Scientist: A tryptophan sits in a loop at the site on our target, a bacterial WbqC family protein.

The target sequence is: MKIAIMQPYLFPYIGYFQLINAVDTFVIYDDVQFVNRGWINRNHILVNNEKSMFTFSLKKDSSRLKINERFFSMHFKSDRDAFLKKLSSNYKKSQNFVDVYNLIEEILDAMDHAEDISKLIVRSLQRICDYLKIHTPFVVASELKINPEARGENRIIEINKHLNSTQYINPIGGIELYSSEHFLNHNINLQFLKPRLTKYRQLKDEFTPWLSIIDILMFNSKEEISEMLTEFDLVHGSMIHSI

The starting binder, a nanobody, is: EVQLVESGGGLVQPGGSLRLSCAASGFTFSDYTMSWVRQAPGKGLEWIGRINSKGRTLYNPSLKSLVTISRDNSKNTLYLQMNSLRAEDTATYYCARIVGPFLFRLEDSPDDFDYWGQGTTVTVSS

This is the structural model for those sequences.
């Protein structure tokens, strides 16, 4: 069995969906500490044809809380309305505007900010997967009842063992953090997913890469995106990192 | 509460050496990759390097010969050793916690830090 393990990201870069599509089971890593400057509650879209950060603000709370213990702020409806207006103003001329705007509106309208952000983001990921015809089942890490003392690399290994997984795919960001040798000692083959940069037409001739899935949805057919979902490299980490 | 507290800054002469410390609390320090970042007056942030939980380092190529990052997981402390200091090394130095291994781009920094300290100021002057 092949798995990936990821924190829940709202409207993430296509690499997230490449990862979901590449595995037999996708694990939502909801029971680790929330990360303020990560991609859980923020990403980029085009505003006036320039890369612009959007953020869905969280309720102020302890920095020690896990992702599944955090909530969107009381201003969520305002954040939602402002975001939808921003999409309409900047993407109205895109090929798939009507279908994608309705998808994003449906996702955001279903979010009850009384629920934790992990549950809400997971539902958003599942809805986008349905739109893209990605059928990979999701598993929530907190529901696996893994040893609470296992952390970091060892916790990733424990999740693989619990699921009887022998193949683990991590985003490329872990290549210097995780040891292929350590995973192999536990009978797990470690690979890293590195997305390729695939250009597509936006509103301007100059291409802006590395945006939210929303931008890709706006400008590409489902068939084009299905091909993009395979446009990555699987990289093996060195047993000994050179340089 | 996650806290990162830098210390060891001060005035140093050109050619001198300095060791900065960062005391970490409120999280399991040994599970996280940590980084040093600096900001010269009126300039943007400059990444210095990082050290993973097992002690493996990666440095900004332009600074690699001048700095050494180390950690002591038993003391929850991150270190930055700087040698042969020059006037252009005058900056506020921050330790920072990296977001982690769940990034799709290796180039996503310094926006990948979720916590950093208030900084410690190093002034290199004769």
């Amino acid at each position: 069995m092949k798995i990936a393990i990821m924190q829940p990201y709202l409207f993430p870069y296509i690499g997230y969906f490449q990862l979901i599509n590449a595995v037999d089971t996708f694990v939502i890593y909801d029971d680790v500490q929330f990360v303020n400057r990560g991609w859980i509650n923020r990403n980029h879209i085009l505003v006036n044809n320039e890369k612009s950060m959007f953020t869905f603000s969280l309720k102020k709370d302890s920095s020690r809380l896990k992702i599944n213990e955090r909530f969107f702020s009381m201003h969520f409806k305002s954040d939602r309305d402002a975001f939808l207006k921003k999409l309409s103003s900047n993407y109205k001329k895109s090929q798939n505007f009507v279908d994608v705007y309705n998808l994003i509106e449906e996702i955001l309208d279903a979010m009850d900010h009384a629920e934790d952000i992990s549950k809400l983001i997971v539902r958003s990921l599942q809805r986008i997967c349905d739109y893209l015809k990605i059928h990979t089942p999701f598993v929530v890490a907190s529901e696996l009842k893994i040893n609470p003392e296992a952390r970091g690399e060892n916790r990733i290994i424990e999740i693989n063992k619990h699921l009887n997984s022998t193949q683990y795919i991590n985003p490329i960001g872990g290549i210097e953090l995780y040891s292929s040798e350590h995973f192999l000692n536990h009978n797990i083959n470690l690979q890293f997913l590195k997305p390729r940069l695939t250009k597509y037409r936006q509103l301007k001739d100059e291409f802006t890469p590395w945006l939210s899935i929303i931008d890709i949805l706006m400008f590409n057919s489902k068939e084009e995106i299905s091909e993009m979902l395979t446009e990555f490299d699987l990289v093996h980490g060195s047993m000994i990192h050179s340089i | 509460e996650v806290q990162l507290v830098e210390s060891g800054g001060g005035l140093v002469q050109p050619g001198g050496s300095l060791r900065l410390s960062c005391a970490a609390s409120g999280f399991t320090f040994s599970d996280y990759t940590m980084s040093w970042v600096r900001q010269a007056p009126g300039k943007g942030l400059e990444w210095i390097g990082r050290i993973n939980s097992k002690g493996r380092t990666l440095y900004n190529p332009s600074l690699k010969s001048l700095v050494t990052i180390s950690r002591d997981n038993s003391k929850n402390t991150l270190y930055l050793q700087m040698n042969s200091l020059r006037a252009e090394d005058t900056a506020t130095y921050y330790c920072a916690r990296i977001v982690g291994p769940f990034l799709f781009r290796l180039e996503d920094s310094p926006d990948d830090f979720d916590y950093w300290g208030q900084g410690t100021t190093v002034t290199v002057s004769s």

Colleague: Numbering runs sequentially along each chain, without an antibody scheme. All structures and outcomes here are computed predictions, unverified by measurement.

Scientist: Take L103->P in the binder's CDR3 loop, where leucine shares a backbone hydrogen bond with target G173. Suppose I claim this variant binds better. Do you agree?

Colleague: Agreed, it's predicted to bind far better, and we keep it. Proline retains that bond and rests against target Y9 and P171. The binder repositions, and its G100 and F102 gain contacts with target W39. Proline's rigid ring may both fit the surface and steady the loop.

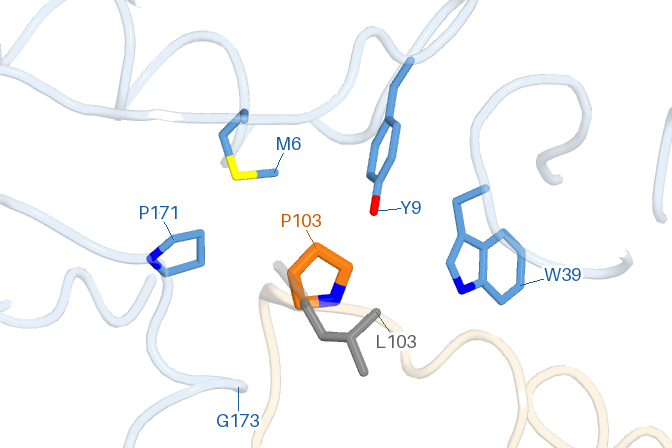
L103->P near target Y9, P171 and G173, with the old side chain gray, the new orange and target residues blue. Only one of the repeated predictions is pictured each time, with dashes for its possible hydrogen bonds; the description keeps to bonds found in a majority of the models.

Scientist: Binder P101 now only grazes target W39. Any penalty from P101->E?

Colleague: Yes, a large predicted penalty. Glutamate skims target V35, G38 and W39, while the binder moves and loses CDR2 contacts. This proline probably matters for loop shape.

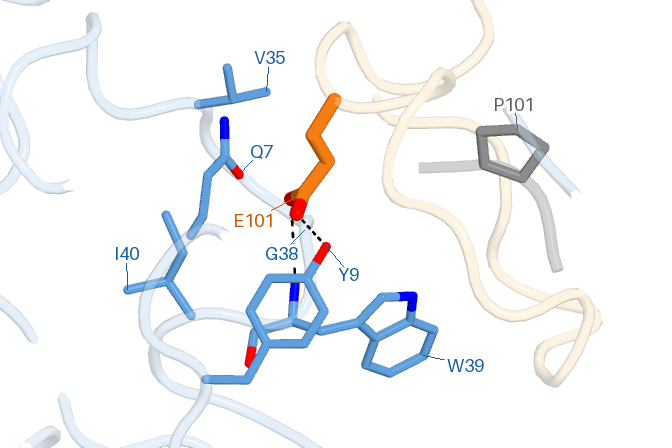
P101->E near target V35, G38 and W39.

Scientist: In CDR2, L58 lies against target I175 and E176. Which way does binding move with L58->V?

Colleague: Upward in the prediction, so valine stays. It touches the same pair, so the contacts don't explain the gain, though a smaller side chain may fit more easily.

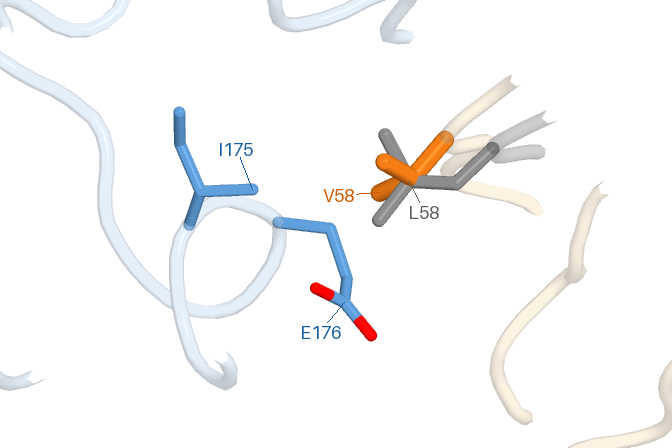
L58->V beside target I175 and E176.

Scientist: Binder T57 just brushes target H241, as binder D112 does target W39. Is T57->S/D112->K good or bad for binding?

Colleague: Very bad, as modelled, with no reliable placement of the binder. The charge reversal could be responsible, but this step doesn't separate the substitutions.

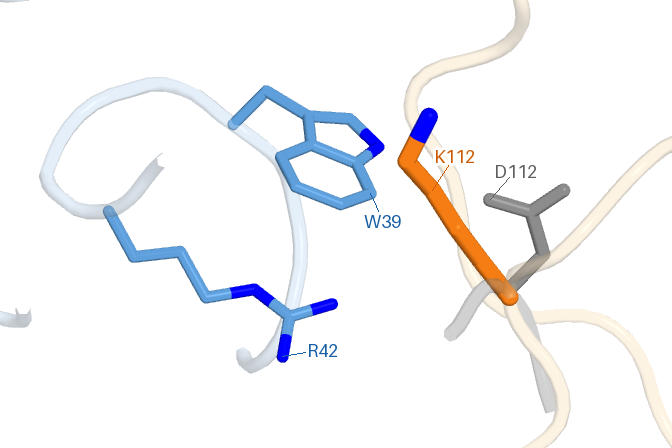
D112->K overlaid on the earlier pose, near target W39 and R42.

Scientist: Binder L106 leans on target I172. Would you agree that L106->Y improves on the best design so far?

Colleague: No, predicted binding is about equal, and leucine stays. Tyrosine meets the same isoleucine, apparently gaining nothing from its ring or hydroxyl.

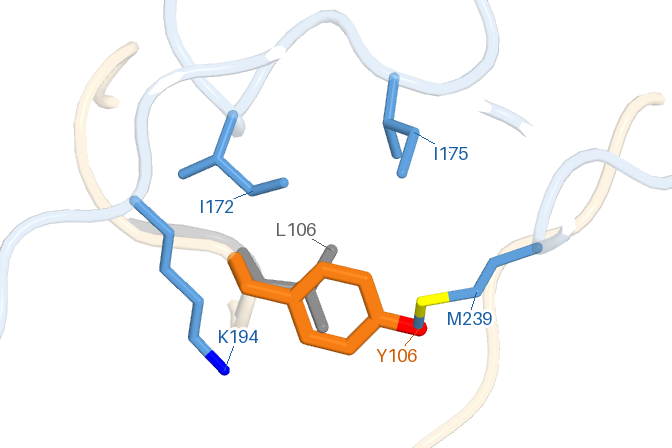
L106->Y near target I172, I175 and K194.

Scientist: Binder F104 nestles among target M6, Y13, G15, Y16, P171 and P195. Does F104->V cost anything?

Colleague: Yes, the computed cost is large, and no dependable pose emerges. Valine is probably too short to fill that largely hydrophobic pocket.

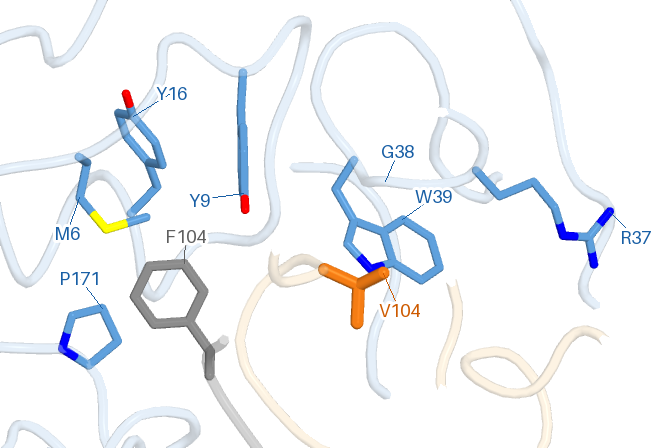
F104->V overlaid on the earlier pose, near target M6, Y16 and P171.

Scientist: Binder V99 lightly touches target V35, N36 and R37, while binder R105 lies on target W210. Where does V99->M/R105->L take binding?

Colleague: Sharply downward, by prediction. Methionine reaches target W39 and leucine still meets W210, but the binder shifts, and its R50 and R56 lose hydrogen bonds to the target backbone. Either substitution could be at fault.

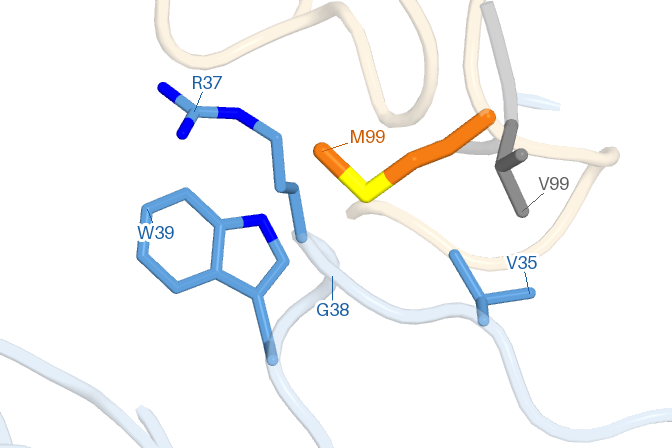
V99->M near target V35, R37 and W39.

Scientist: Binder F102 sits against target Y13, W39 and W210. Good or bad: F102->L?

Colleague: Bad, with far weaker binding expected. Leucine only grazes target G173, and binder G100 loses its hydrogen bond to target W39. Those three aromatic residues seem to need a broad ring between them.

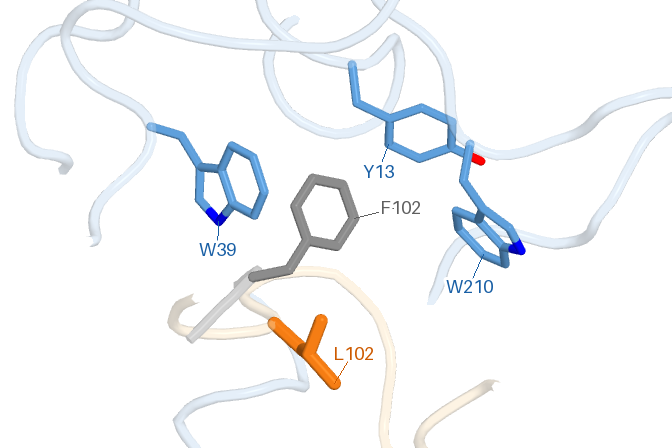
F102->L among target Y13, W39 and W210.

Scientist: Back to binder V99 and its faint contact with target V35, N36 and R37. Say V99->F binds better. Agree or disagree?

Colleague: Disagree; it's predicted to be far worse. The ring scarcely reaches target R37, the pose changes, and binder R56 and G100 lose hydrogen bonds. Extra bulk here may displace the loop.

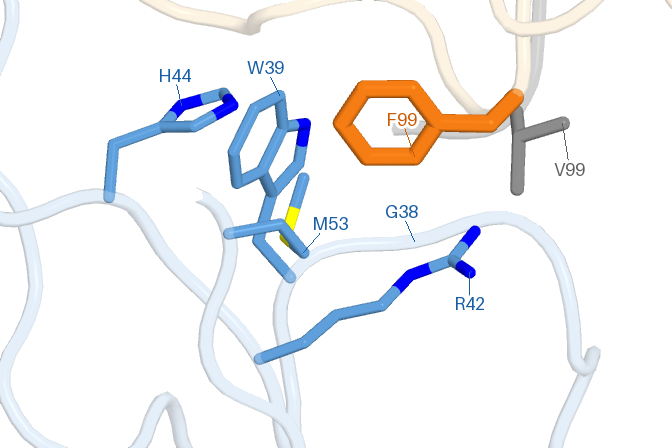
V99->F near target G38, W39 and R42.

Scientist: Binder G100 hydrogen-bonds through its backbone to target W39. Is there a penalty for G100->N?

Colleague: None predicted, and no bonus either, so it isn't adopted. Asparagine settles against target R37, perhaps offsetting the contacts lost with target M6 and H44.

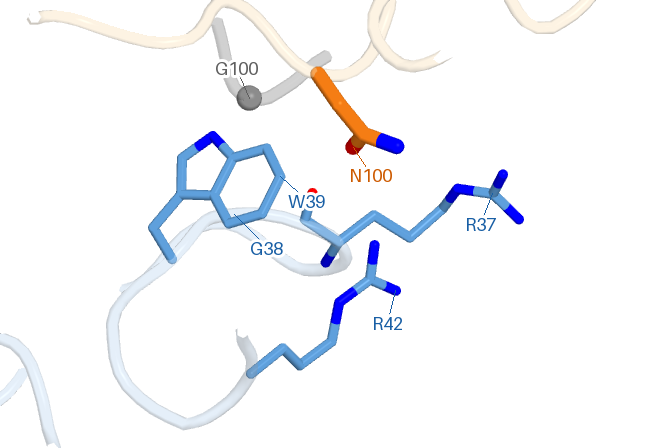
G100->N near target R37, W39 and R42.

Scientist: R56->K/G100->S changes that glycine along with binder R56, which rests on target E176 and hydrogen-bonds to the backbone of E176 and L177. Which way does binding go?

Colleague: Upward, as computed, and both substitutions carry forward. Lysine still touches E176 but lacks those bonds. Serine contacts target W39 and hydrogen-bonds to target R42 and the backbone of R37, while binder P103 adds a backbone bond to target I172. A small hydroxyl plausibly suits this polar spot, though neither substitution can be credited alone.

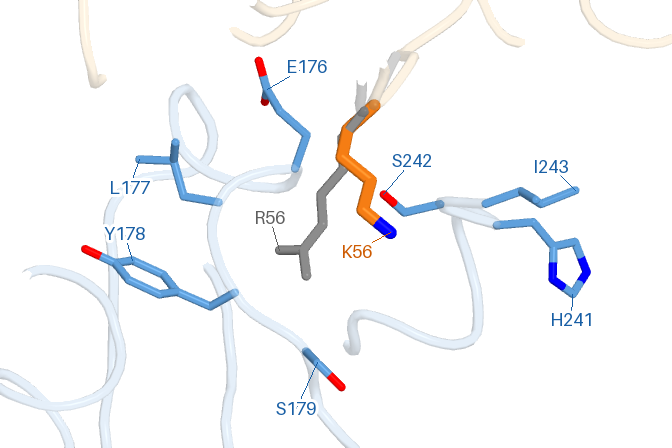
R56->K near target E176 and L177.

Scientist: Binder V58 touches target I175 and E176. Is V58->Y good or bad?

Colleague: Bad, by a wide predicted margin. Tyrosine keeps both neighbours, but binder K56 loses its contact with target E176, and hydrogen bonds to target I172 and G173 disappear. With valine ahead of leucine too, space here looks limited.

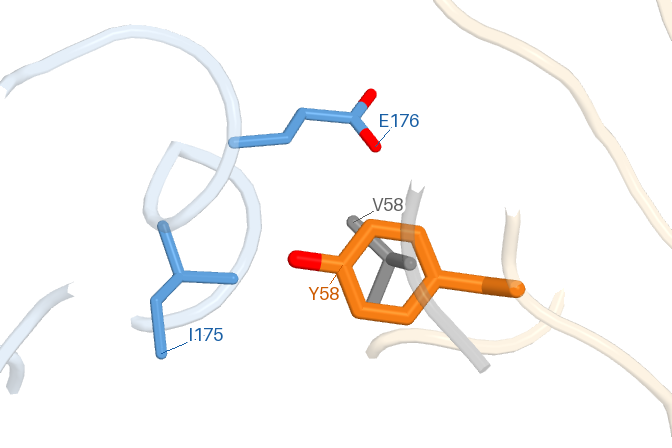
V58->Y beside target I175 and E176.

Scientist: Binder P103 fits against target Y9 and P171, with backbone bonds to I172 and G173. If I claim P103->A binds better, do you agree?

Colleague: I disagree; modelled binding is far worse, and the pose is uncertain. Alanine presumably gives up both the ring's contact surface and its restraint on the backbone.

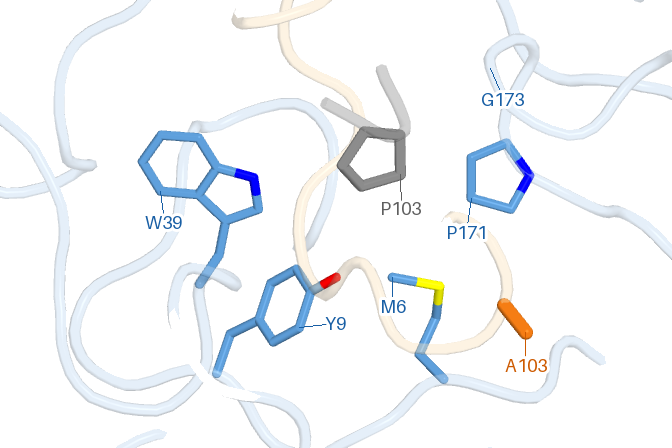
P103->A overlaid on the earlier pose, near target Y9, P171 and G173.

Scientist: Binder R105 still lies on target W210. Any penalty from R105->F?

Colleague: Yes, a heavy one is predicted, with no trustworthy pose to explain it. Arginine's flexibility or positive charge may suit the tryptophan better than a hydrophobic group does, which would also fit the earlier pair containing leucine.

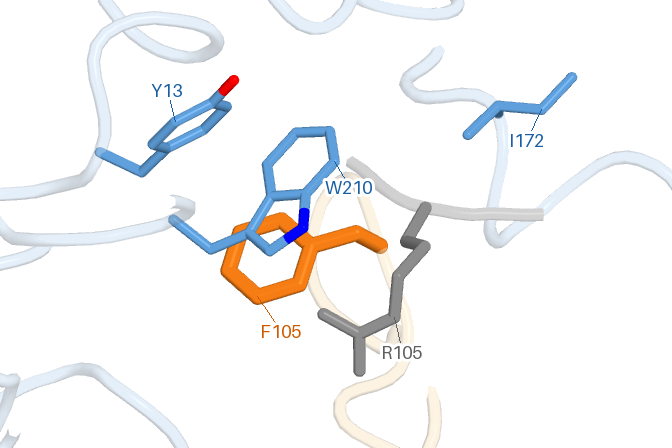
R105->F near target Y13, I172 and W210.

Scientist: Binder V99 now rests on target R37, and binder F102 on target Y13, W39 and W210. Which direction for V99->Y/F102->M?

Colleague: Steeply downward in the prediction, without a convincing pose. The effects can't be separated, but added bulk at 99 and loss of the ring at 102 each fare poorly in earlier steps.

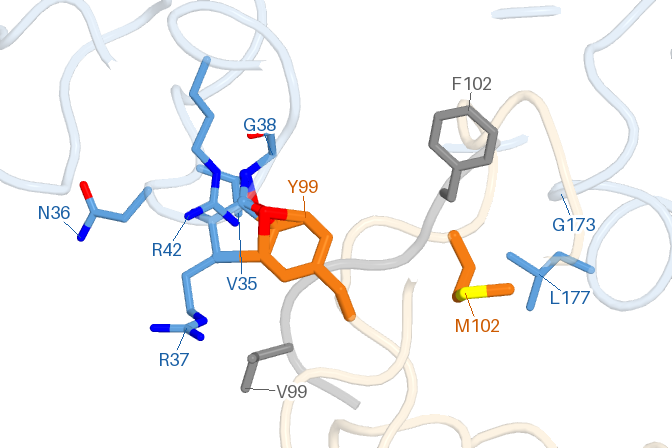
V99->Y/F102->M with target V35, R37, R42 and G173.

Scientist: And P103->S, replacing the binder proline that meets target Y9 and P171: good or bad?

Colleague: Bad; expected binding is far weaker. Serine keeps only the backbone bond to target G173, and the binder shifts, shedding CDR2 contacts. Like leucine and alanine, it probably can't hold the loop as proline does.

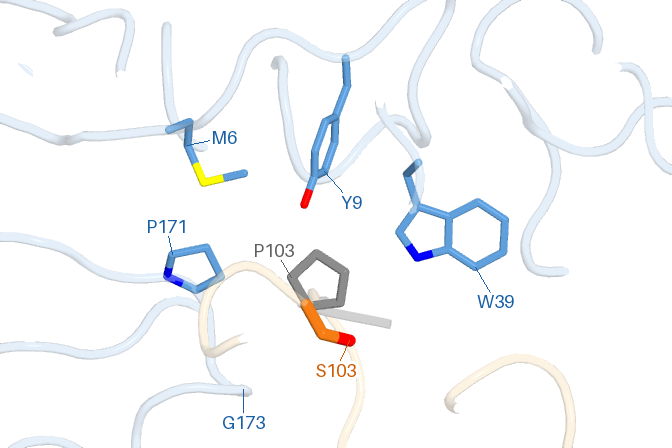
P103->S near target Y9, P171 and G173.

Scientist: Which design ranks highest overall?

Colleague: The one with R56->K/L58->V/G100->S/L103->P, predicted to bind far better than the start, with a confidently modelled interface.

Its sequence is: EVQLVESGGGLVQPGGSLRLSCAASGFTFSDYTMSWVRQAPGKGLEWIGRINSKGKTVYNPSLKSLVTISRDNSKNTLYLQMNSLRAEDTATYYCARIVSPFPFRLEDSPDDFDYWGQGTTVTVSS

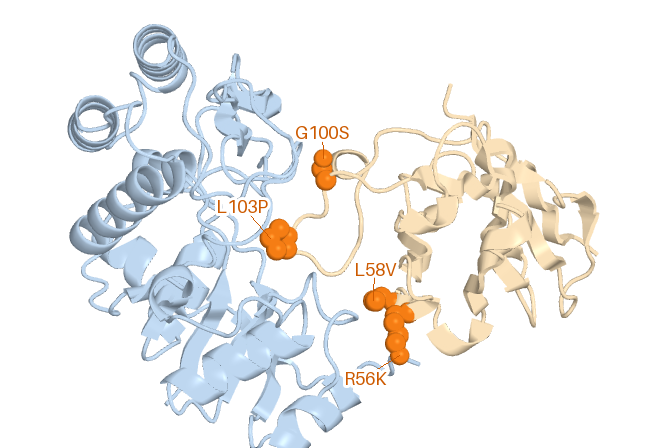
The final complex, with the target pale blue, the binder pale orange and side chains that differ from the start as orange spheres.

Scientist: So what does this target want from a binder?

Colleague: The predictions favor a CDR3 built around rings: P101 apparently shaping the loop, F102 among target Y13, W39 and W210, P103 against target Y9 and P171, and F104 in the pocket lined by target M6, Y16 and P195. Beside these, they favor binder R105 on target W210, while position 106 accepts leucine or tyrosine.

Around that core, they prefer compact valines at binder positions 58 and 99, and K56 together with S100. Modelled salt bridges join binder R50 to target E176 and binder D111 to target K51, though no step substitutes either. They argue against bulky residues at 58 or 99, a hydrophobic residue at 105, the T57->S/D112->K pair, and removing any ring from positions 101 through 104.